The target is a DUF1127 domain-containing protein from Rhodobacterales.

Target sequence: MANMNTLAPHVSGSTFGQVIIDTIADLRDRRAQRAVYRRVYNELSAMGPRELADIGISRNNIAEIAKQSAYGL

Starting minibinder: MIAALIALIEIAIREVERKSPKDGKGVRRFGRKLLKEARKKRRRVEREGSKKAYKRASKQIAEAYKELQREIEKLERAAQ

This is the structural model for those sequences.
Amino acid sequence: MANMNTLAPHVSGSTFGQVIIDTIADLRDRRAQRAVYRRVYNELSAMGPRELADIGISRNNIAEIAKQSAYGL
Amino acid sequence: MIAALIALIEIAIREVERKSPKDGKGVRRFGRKLLKEARKKRRRVEREGSKKAYKRASKQIAEAYKELQREIEKLERAAQ
Repeated sequence: MANMNTLAPHVSGSTFGQVIIDTIADLRDRRAQRAVYRRVYNELSAMGPRELADIGISRNNIAEIAKQSAYGL
Repeated sequence: MIAALIALIEIAIREVERKSPKDGKGVRRFGRKLLKEARKKRRRVEREGSKKAYKRASKQIAEAYKELQREIEKLERAAQ
């Protein structure tokens, strides 16, 4: 389903409009990913030592967890 | 706090998918159920705006995360 080349004009085309749309979507996705990173990082950083220990999270791993949350790494 | 806990549940599900794609199907289904419930609690709390409701939901979601982690540990032990 995702590989359909639907509704594209038959005229030998500039895909310029497609490039612009794809670029805007990519910028939006990157902004959203950074927002997720910041949200998770800030919330975990604000937790006290007992709360982090209760859920099994080391303060040293907060950045890595936020990165995994935002980027899937 | 709730956003971070939901993110932790999401990460845990993805790690099970990556490490145990066949053997982890049950644990992933369980995790997705917990995730659905956590997102529902988050929406409800955001509508109410109560600090008490937020604290209660945060505790419930933290317990769900810990429960998911226990199931993952069982899965990992069975794989050894």

All structures and binding outcomes here are computational predictions, and none has been measured.

## Mutant 1: M1P

The first mutant is M1P; predicted target binding is enhanced. The binder's Met1, in the N-terminal loop, packs against the target's Met47 and makes a backbone hydrogen bond to Glu43. Proline keeps the packing and gives up the bond, while the binder's Ala4 gains contact with the target's Val40. The rigid ring may help seat the start of helix 1. M1P becomes the incumbent, the best design so far.

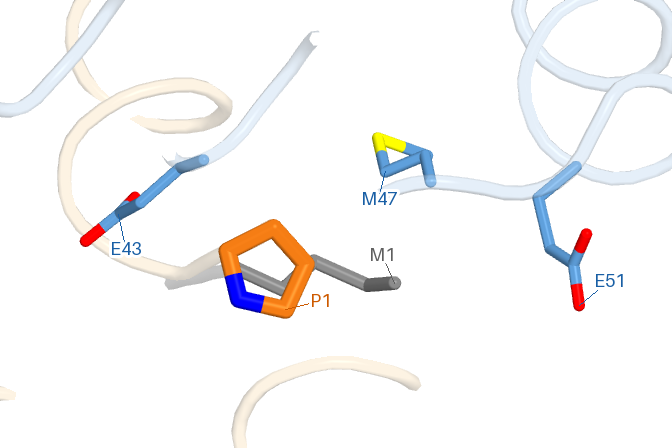
M1P beside the target's Glu43, Met47 and Glu51, with the old side chain gray, the new one orange and target residues blue. Dashes in these pictures mark polar contacts in a single prediction; the text follows the consensus of the predictions, so the two can differ.

## Mutant 2: S58A

S58A leaves the design a stronger binder in the prediction. Neither serine nor alanine at this helix 3 position makes steady contact with the target, so the interface offers no explanation. Alanine favors helices more than serine does and may steady the fold. The mutation joins M1P in the incumbent.

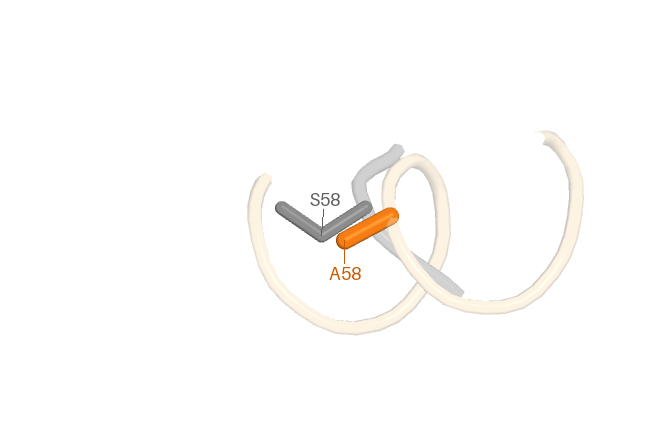
S58A, with no target residue near enough to draw.

## Mutant 3: A4G

All told, the A4G variant is expected to bind far more weakly. The binder's Ala4, in helix 1, packs against the target's Val40 and Leu44 and hydrogen-bonds to Glu43 through its backbone. With glycine, the complex cannot be modelled reliably. Removing the methyl group probably both empties a hydrophobic contact and loosens the helix. Ala4 stays.

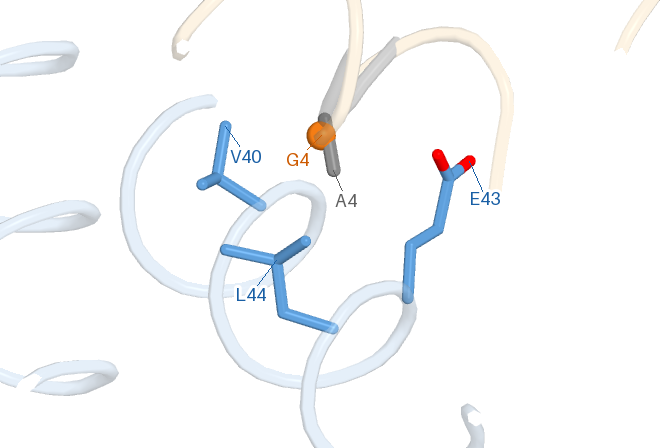
A4G with the target's Val40, Glu43 and Leu44.

## Mutant 4: E46Q

The E46Q form is predicted to grip the target much less tightly. The binder's Glu46, in helix 2, has no lasting target contact, yet the mutant lacks a dependable binding position. Contacts do not explain this. Glutamine keeps the size but removes the negative charge, which may matter near the target's Arg39. The incumbent stands.

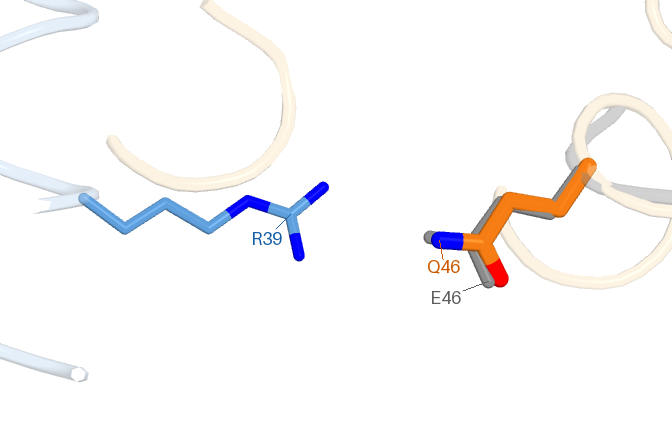
E46Q laid onto the earlier design's pose, with the target's Arg39.

## Mutant 5: R14H

Against the incumbent, R14H is predicted to make a far poorer binder. Arg14, on the binder's helix 1, hydrogen-bonds to the backbone of the target's Gln68. With histidine, the binder's placement becomes uncertain. This shorter, mostly neutral side chain probably cannot match arginine's reach toward a backbone carbonyl. Arg14 is kept.

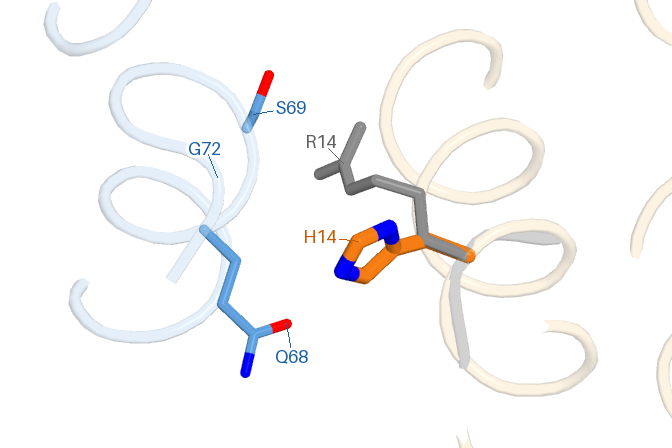
R14H superposed on the earlier design's pose, with the target's Gln68, Ser69 and Gly72.

## Mutant 6: P1A

The next mutant is P1A; computed binding is diminished. Alanine restores the backbone hydrogen bond to the target's Glu43 but loses the packing on Met47, and the binder's Ala4 no longer touches Val40. Methionine and alanine both make that bond and both trail proline, suggesting that the packing proline supports matters more. Pro1 remains.

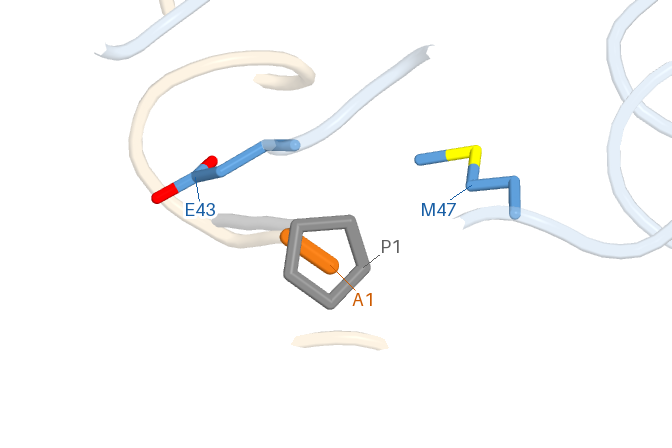
P1A with the target's Glu43 and Met47.

## Mutant 7: Q60E

Q60E leaves the design about as good a binder, by prediction. Neither glutamine nor glutamate at this helix 3 position engages the target consistently, and the site appears to tolerate the added charge. With no clear gain, the incumbent keeps Gln60.

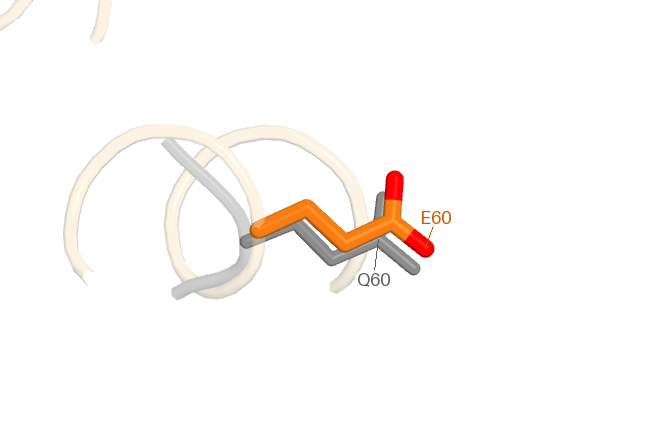
Q60E, with no target residue close enough to show.

## Mutant 8: Y54H

Overall, the Y54H variant is predicted to bind much more weakly. The binder's Tyr54, in helix 3, only grazes the target's Glu43, but with histidine no trustworthy complex emerges. So light a contact hardly explains the loss. The larger tyrosine ring may instead support the binder's own helix packing. Tyr54 is retained.

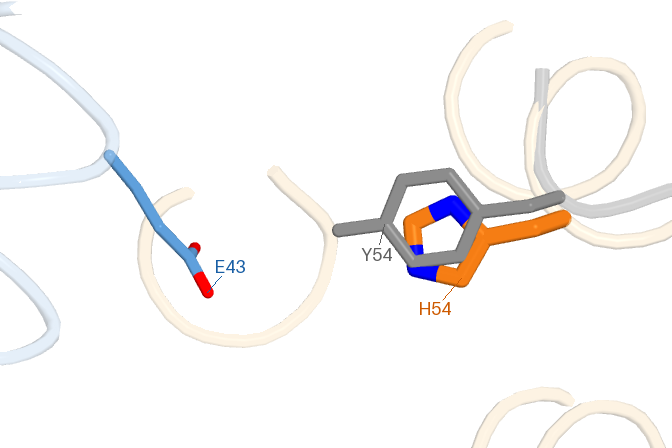
Y54H with the target's Glu43.

## Mutant 9: E46I

The E46I form is expected to hold the target far less tightly. Like the glutamate it replaces in helix 2, isoleucine makes no steady target contact. A polar and a hydrophobic replacement have now both fared badly, which points to the lost charge. It may offset the target's Arg39 or the binder's own nearby arginines. Glu46 stays.

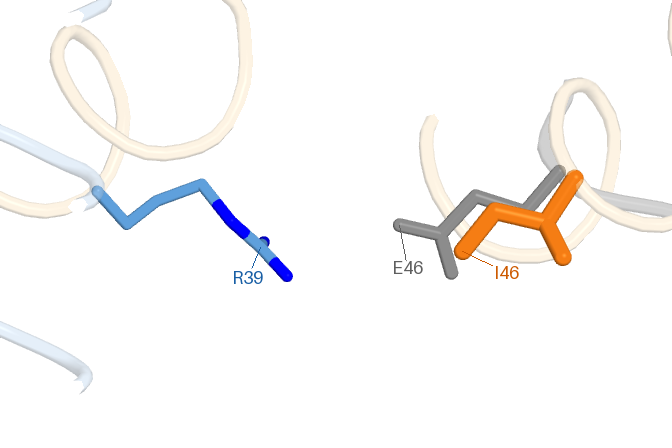
E46I with the target's Arg39.

## Mutant 10: L8F

Relative to the incumbent, L8F gives a much poorer predicted binder. Leu8, on the binder's helix 1, packs against the target's Ile57 and Ile65. With phenylalanine, the model finds no convincing arrangement. Both residues are hydrophobic, so shape is the likely issue: a broad, flat ring may not fit where branched leucine does. The mutation is dropped.

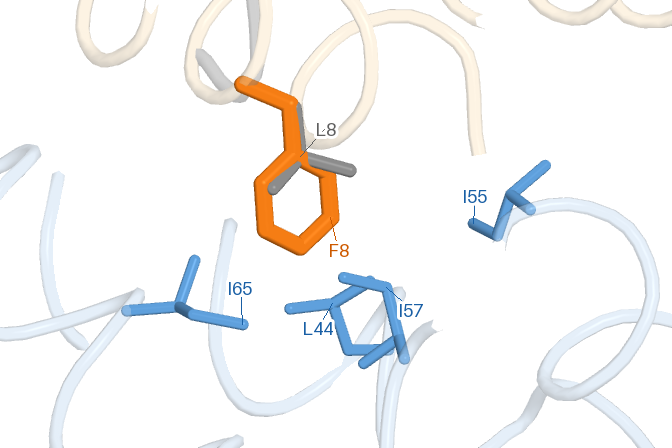
L8F laid onto the earlier design's pose, with the target's Leu44, Ile55, Ile57 and Ile65.

## Mutant 11: R14I

With mutant R14I, predicted binding is greatly diminished. Isoleucine's side chain cannot donate the hydrogen bond that the binder's Arg14 makes to the target's Gln68 backbone, and the docking becomes unreliable. Together with histidine, this suggests that the site needs a long hydrogen-bond donor. The incumbent is unchanged.

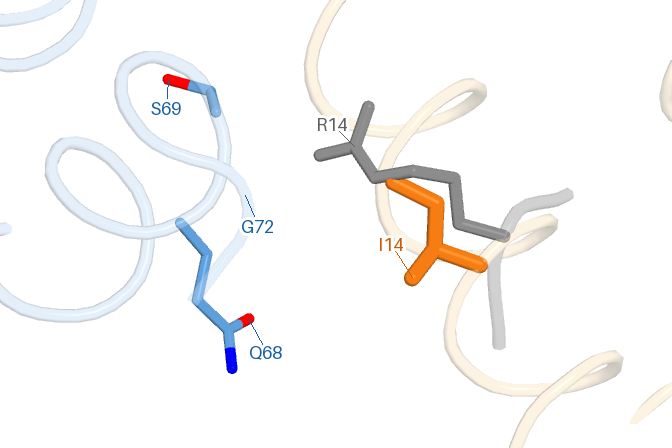
R14I with the target's Gln68, Ser69 and Gly72.

## Mutant 12: L5W

L5W leaves the design a far weaker binder in the model. The binder's Leu5, in helix 1, rests against the target's Ile55, whereas the tryptophan mutant cannot be placed with confidence. The bulky indole probably crowds the helix away from the target. Leu5 is kept.

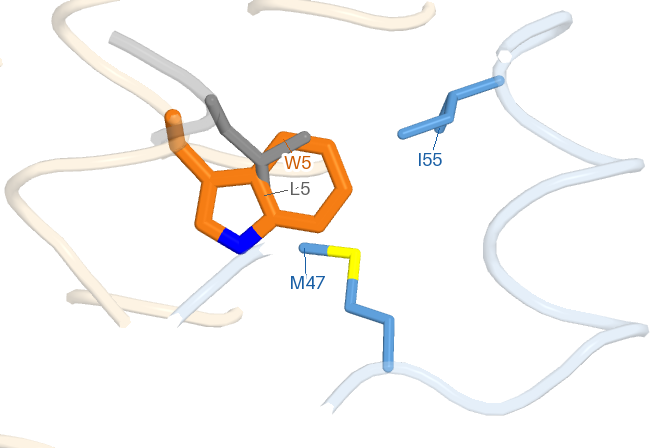
L5W with the target's Met47 and Ile55.

## Mutant 13: Y54N

Taken as a whole, the Y54N variant is computed to bind far more weakly. Asparagine lacks even the faint contact that the binder's Tyr54 makes with the target's Glu43, though that seems too small a change to account for the result. Histidine and asparagine are both smaller and more polar than tyrosine, consistent with a structural need for its ring. Tyr54 stays.

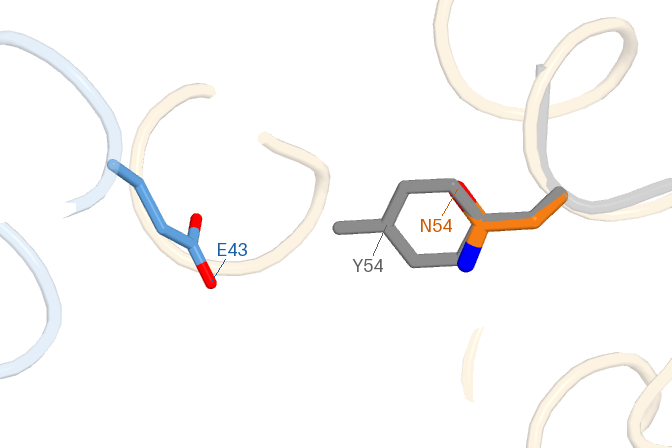
Y54N beside the target's Glu43.

## Mutant 14: A4V

The A4V form has a much looser predicted grip on the target. The binder's Ala4 sits against the target's Val40 and Leu44, with its backbone bonded to Glu43, and valine yields no credible complex. Its extra branches probably do not fit. Since glycine also fares badly, the site seems sized for a methyl group, and Ala4 remains.

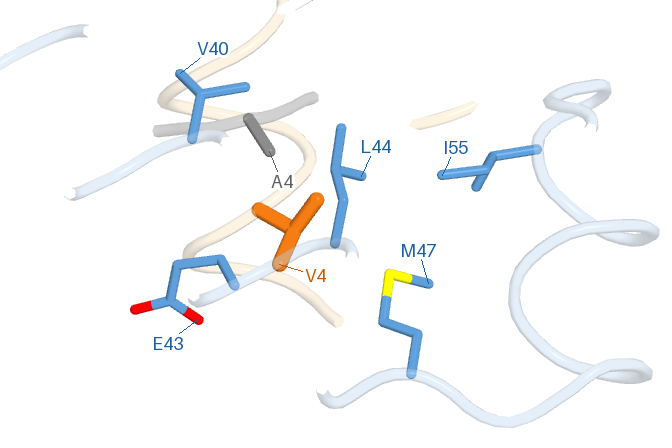
A4V among the target's Val40, Glu43, Leu44, Met47 and Ile55.

## Mutant 15: L8M

Against the incumbent, L8M is expected to make a far poorer binder. The binder's Leu8 packs on the target's Ile57 and Ile65; with methionine, the binding geometry is unresolved. Methionine is similar in volume but unbranched and more flexible. This result and that of phenylalanine suggest that the patch selects for leucine's shape, and Leu8 is retained.

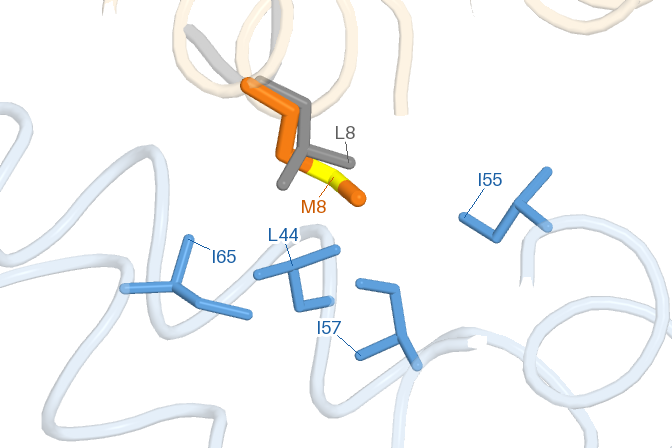
L8M superposed on the earlier design's pose, with the target's Leu44, Ile55, Ile57 and Ile65.

## Mutant 16: A3V

The next mutant is A3V; modelled binding is enhanced. The binder's Ala3, in helix 1, packs on the target's Arg39 and makes a backbone hydrogen bond to Glu43. Valine keeps both and also packs against Glu43. Charged side chains have nonpolar stems, which valine probably covers better. A3V enters the incumbent alongside M1P and S58A.

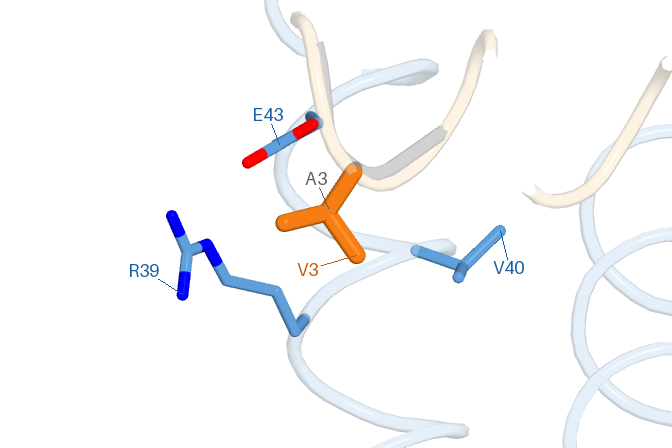
A3V with the target's Arg39, Val40 and Glu43.

## Mutant 17: E15K

E15K leaves the design a stronger predicted binder. Neither residue at this helix 1 position touches the target steadily. The neighboring Arg14, however, now hydrogen-bonds to the backbone of the target's Gly72 and packs against Gly72 and Leu73. Perhaps Glu15 competes for the arginine, and reversing the charge frees it to engage the target's C-terminal tail. E15K is carried forward.

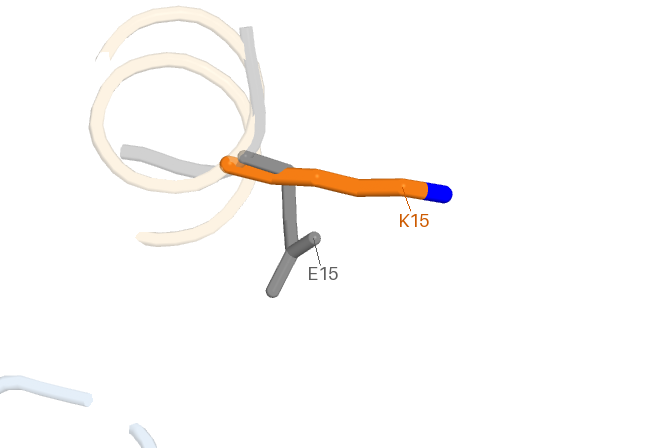
E15K, with no target residue within drawing range.

## Mutant 18: I11L

All told, the I11L variant is predicted to bind more weakly. Ile11, on the binder's helix 1, packs against the target's Ile65, Gln68 and Ser69. Leucine loses Ile65, and the binder's Arg14 loses its hold on Gly72 and Leu73. The isomers differ only in branching, so isoleucine's branch near the backbone probably helps seat this stretch. Ile11 stays.

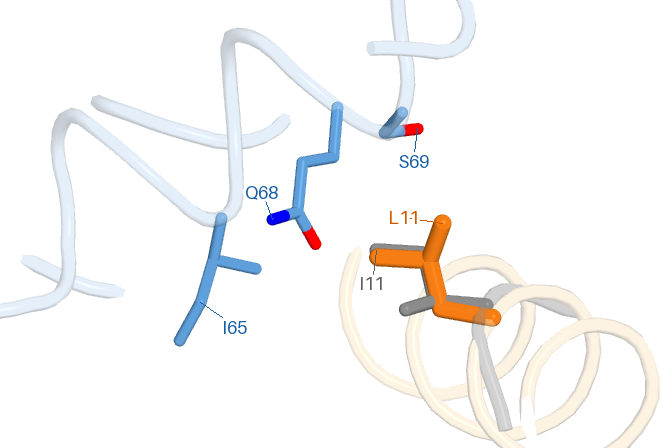
I11L with the target's Ile65, Gln68 and Ser69.

## Mutant 19: R14H

The R14H form of the current incumbent is expected to grip the target less tightly. The binder's Arg14 now bonds to the backbones of the target's Gln68 and Gly72 and packs on Gly72 and Leu73, while histidine maintains no contact. The penalty is milder than before, perhaps because A3V and E15K together cushion it. Arg14 is kept.

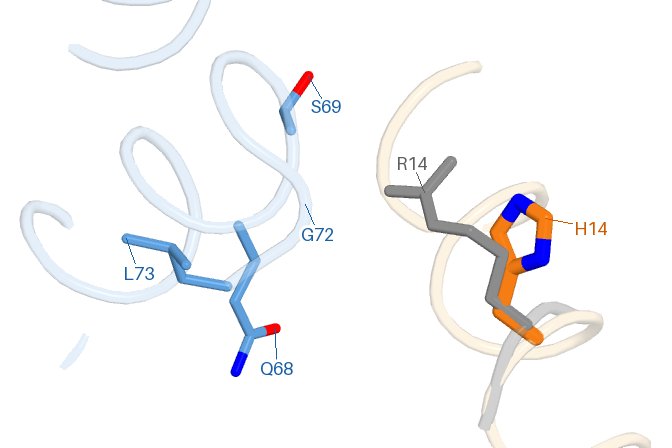
R14H with the target's Gln68, Ser69, Gly72 and Leu73.

## What the predictions favor

The best design carries M1P/A3V/E15K/S58A. It is predicted to bind far better than the starting design, with a confidently modelled interface.

Final sequence: PIVALIALIEIAIRKVERKSPKDGKGVRRFGRKLLKEARKKRRRVEREGSKKAYKRAAKQIAEAYKELQREIEKLERAAQ

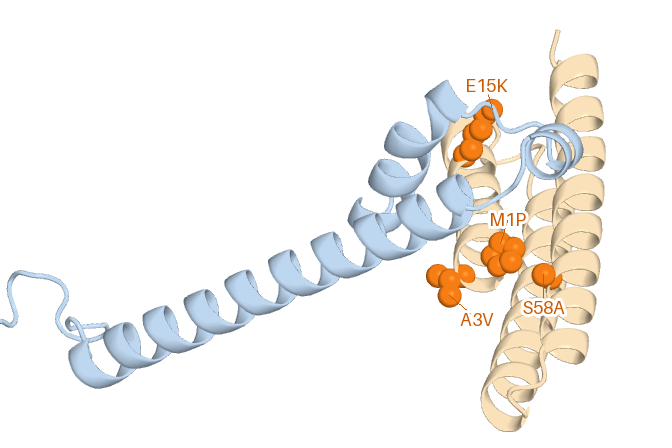
The final complex, with the target pale blue, the binder pale orange and side chains that differ from the start as orange spheres.

The binder's N-terminus and helix 1 carry most of the interface. The predictions favor a rigid Pro1 against the target's Met47, a compact hydrophobic Val3 against Arg39 and Glu43, and a small Ala4 against Val40 and Leu44. The backbone of binder residues 2 to 4 hydrogen-bonds to Glu43. Farther along, branched aliphatic side chains are preferred: Leu8 on the target's Ile57 and Ile65, and Ile11 on Ile65, Gln68 and Ser69.

Toward the target's C-terminus, the models favor a long, positive hydrogen-bond donor at binder position 14, with lysine rather than glutamate beside it at 15. The binder's Arg18 also bonds to the Leu73 backbone. From helix 3, Tyr65 packs on the target's Ile55 and Lys66 forms a salt bridge with Asp54, although these positions and Arg18 go untested.

The predictions argue against shrinking or enlarging Ala4, placing a bulky ring at position 5 or 8, reshaping Leu8 or Ile11, and shortening Arg14. They also favor keeping Glu46 and Tyr54 and choosing alanine at 58, so residues with little or no target contact should not be assumed free to change.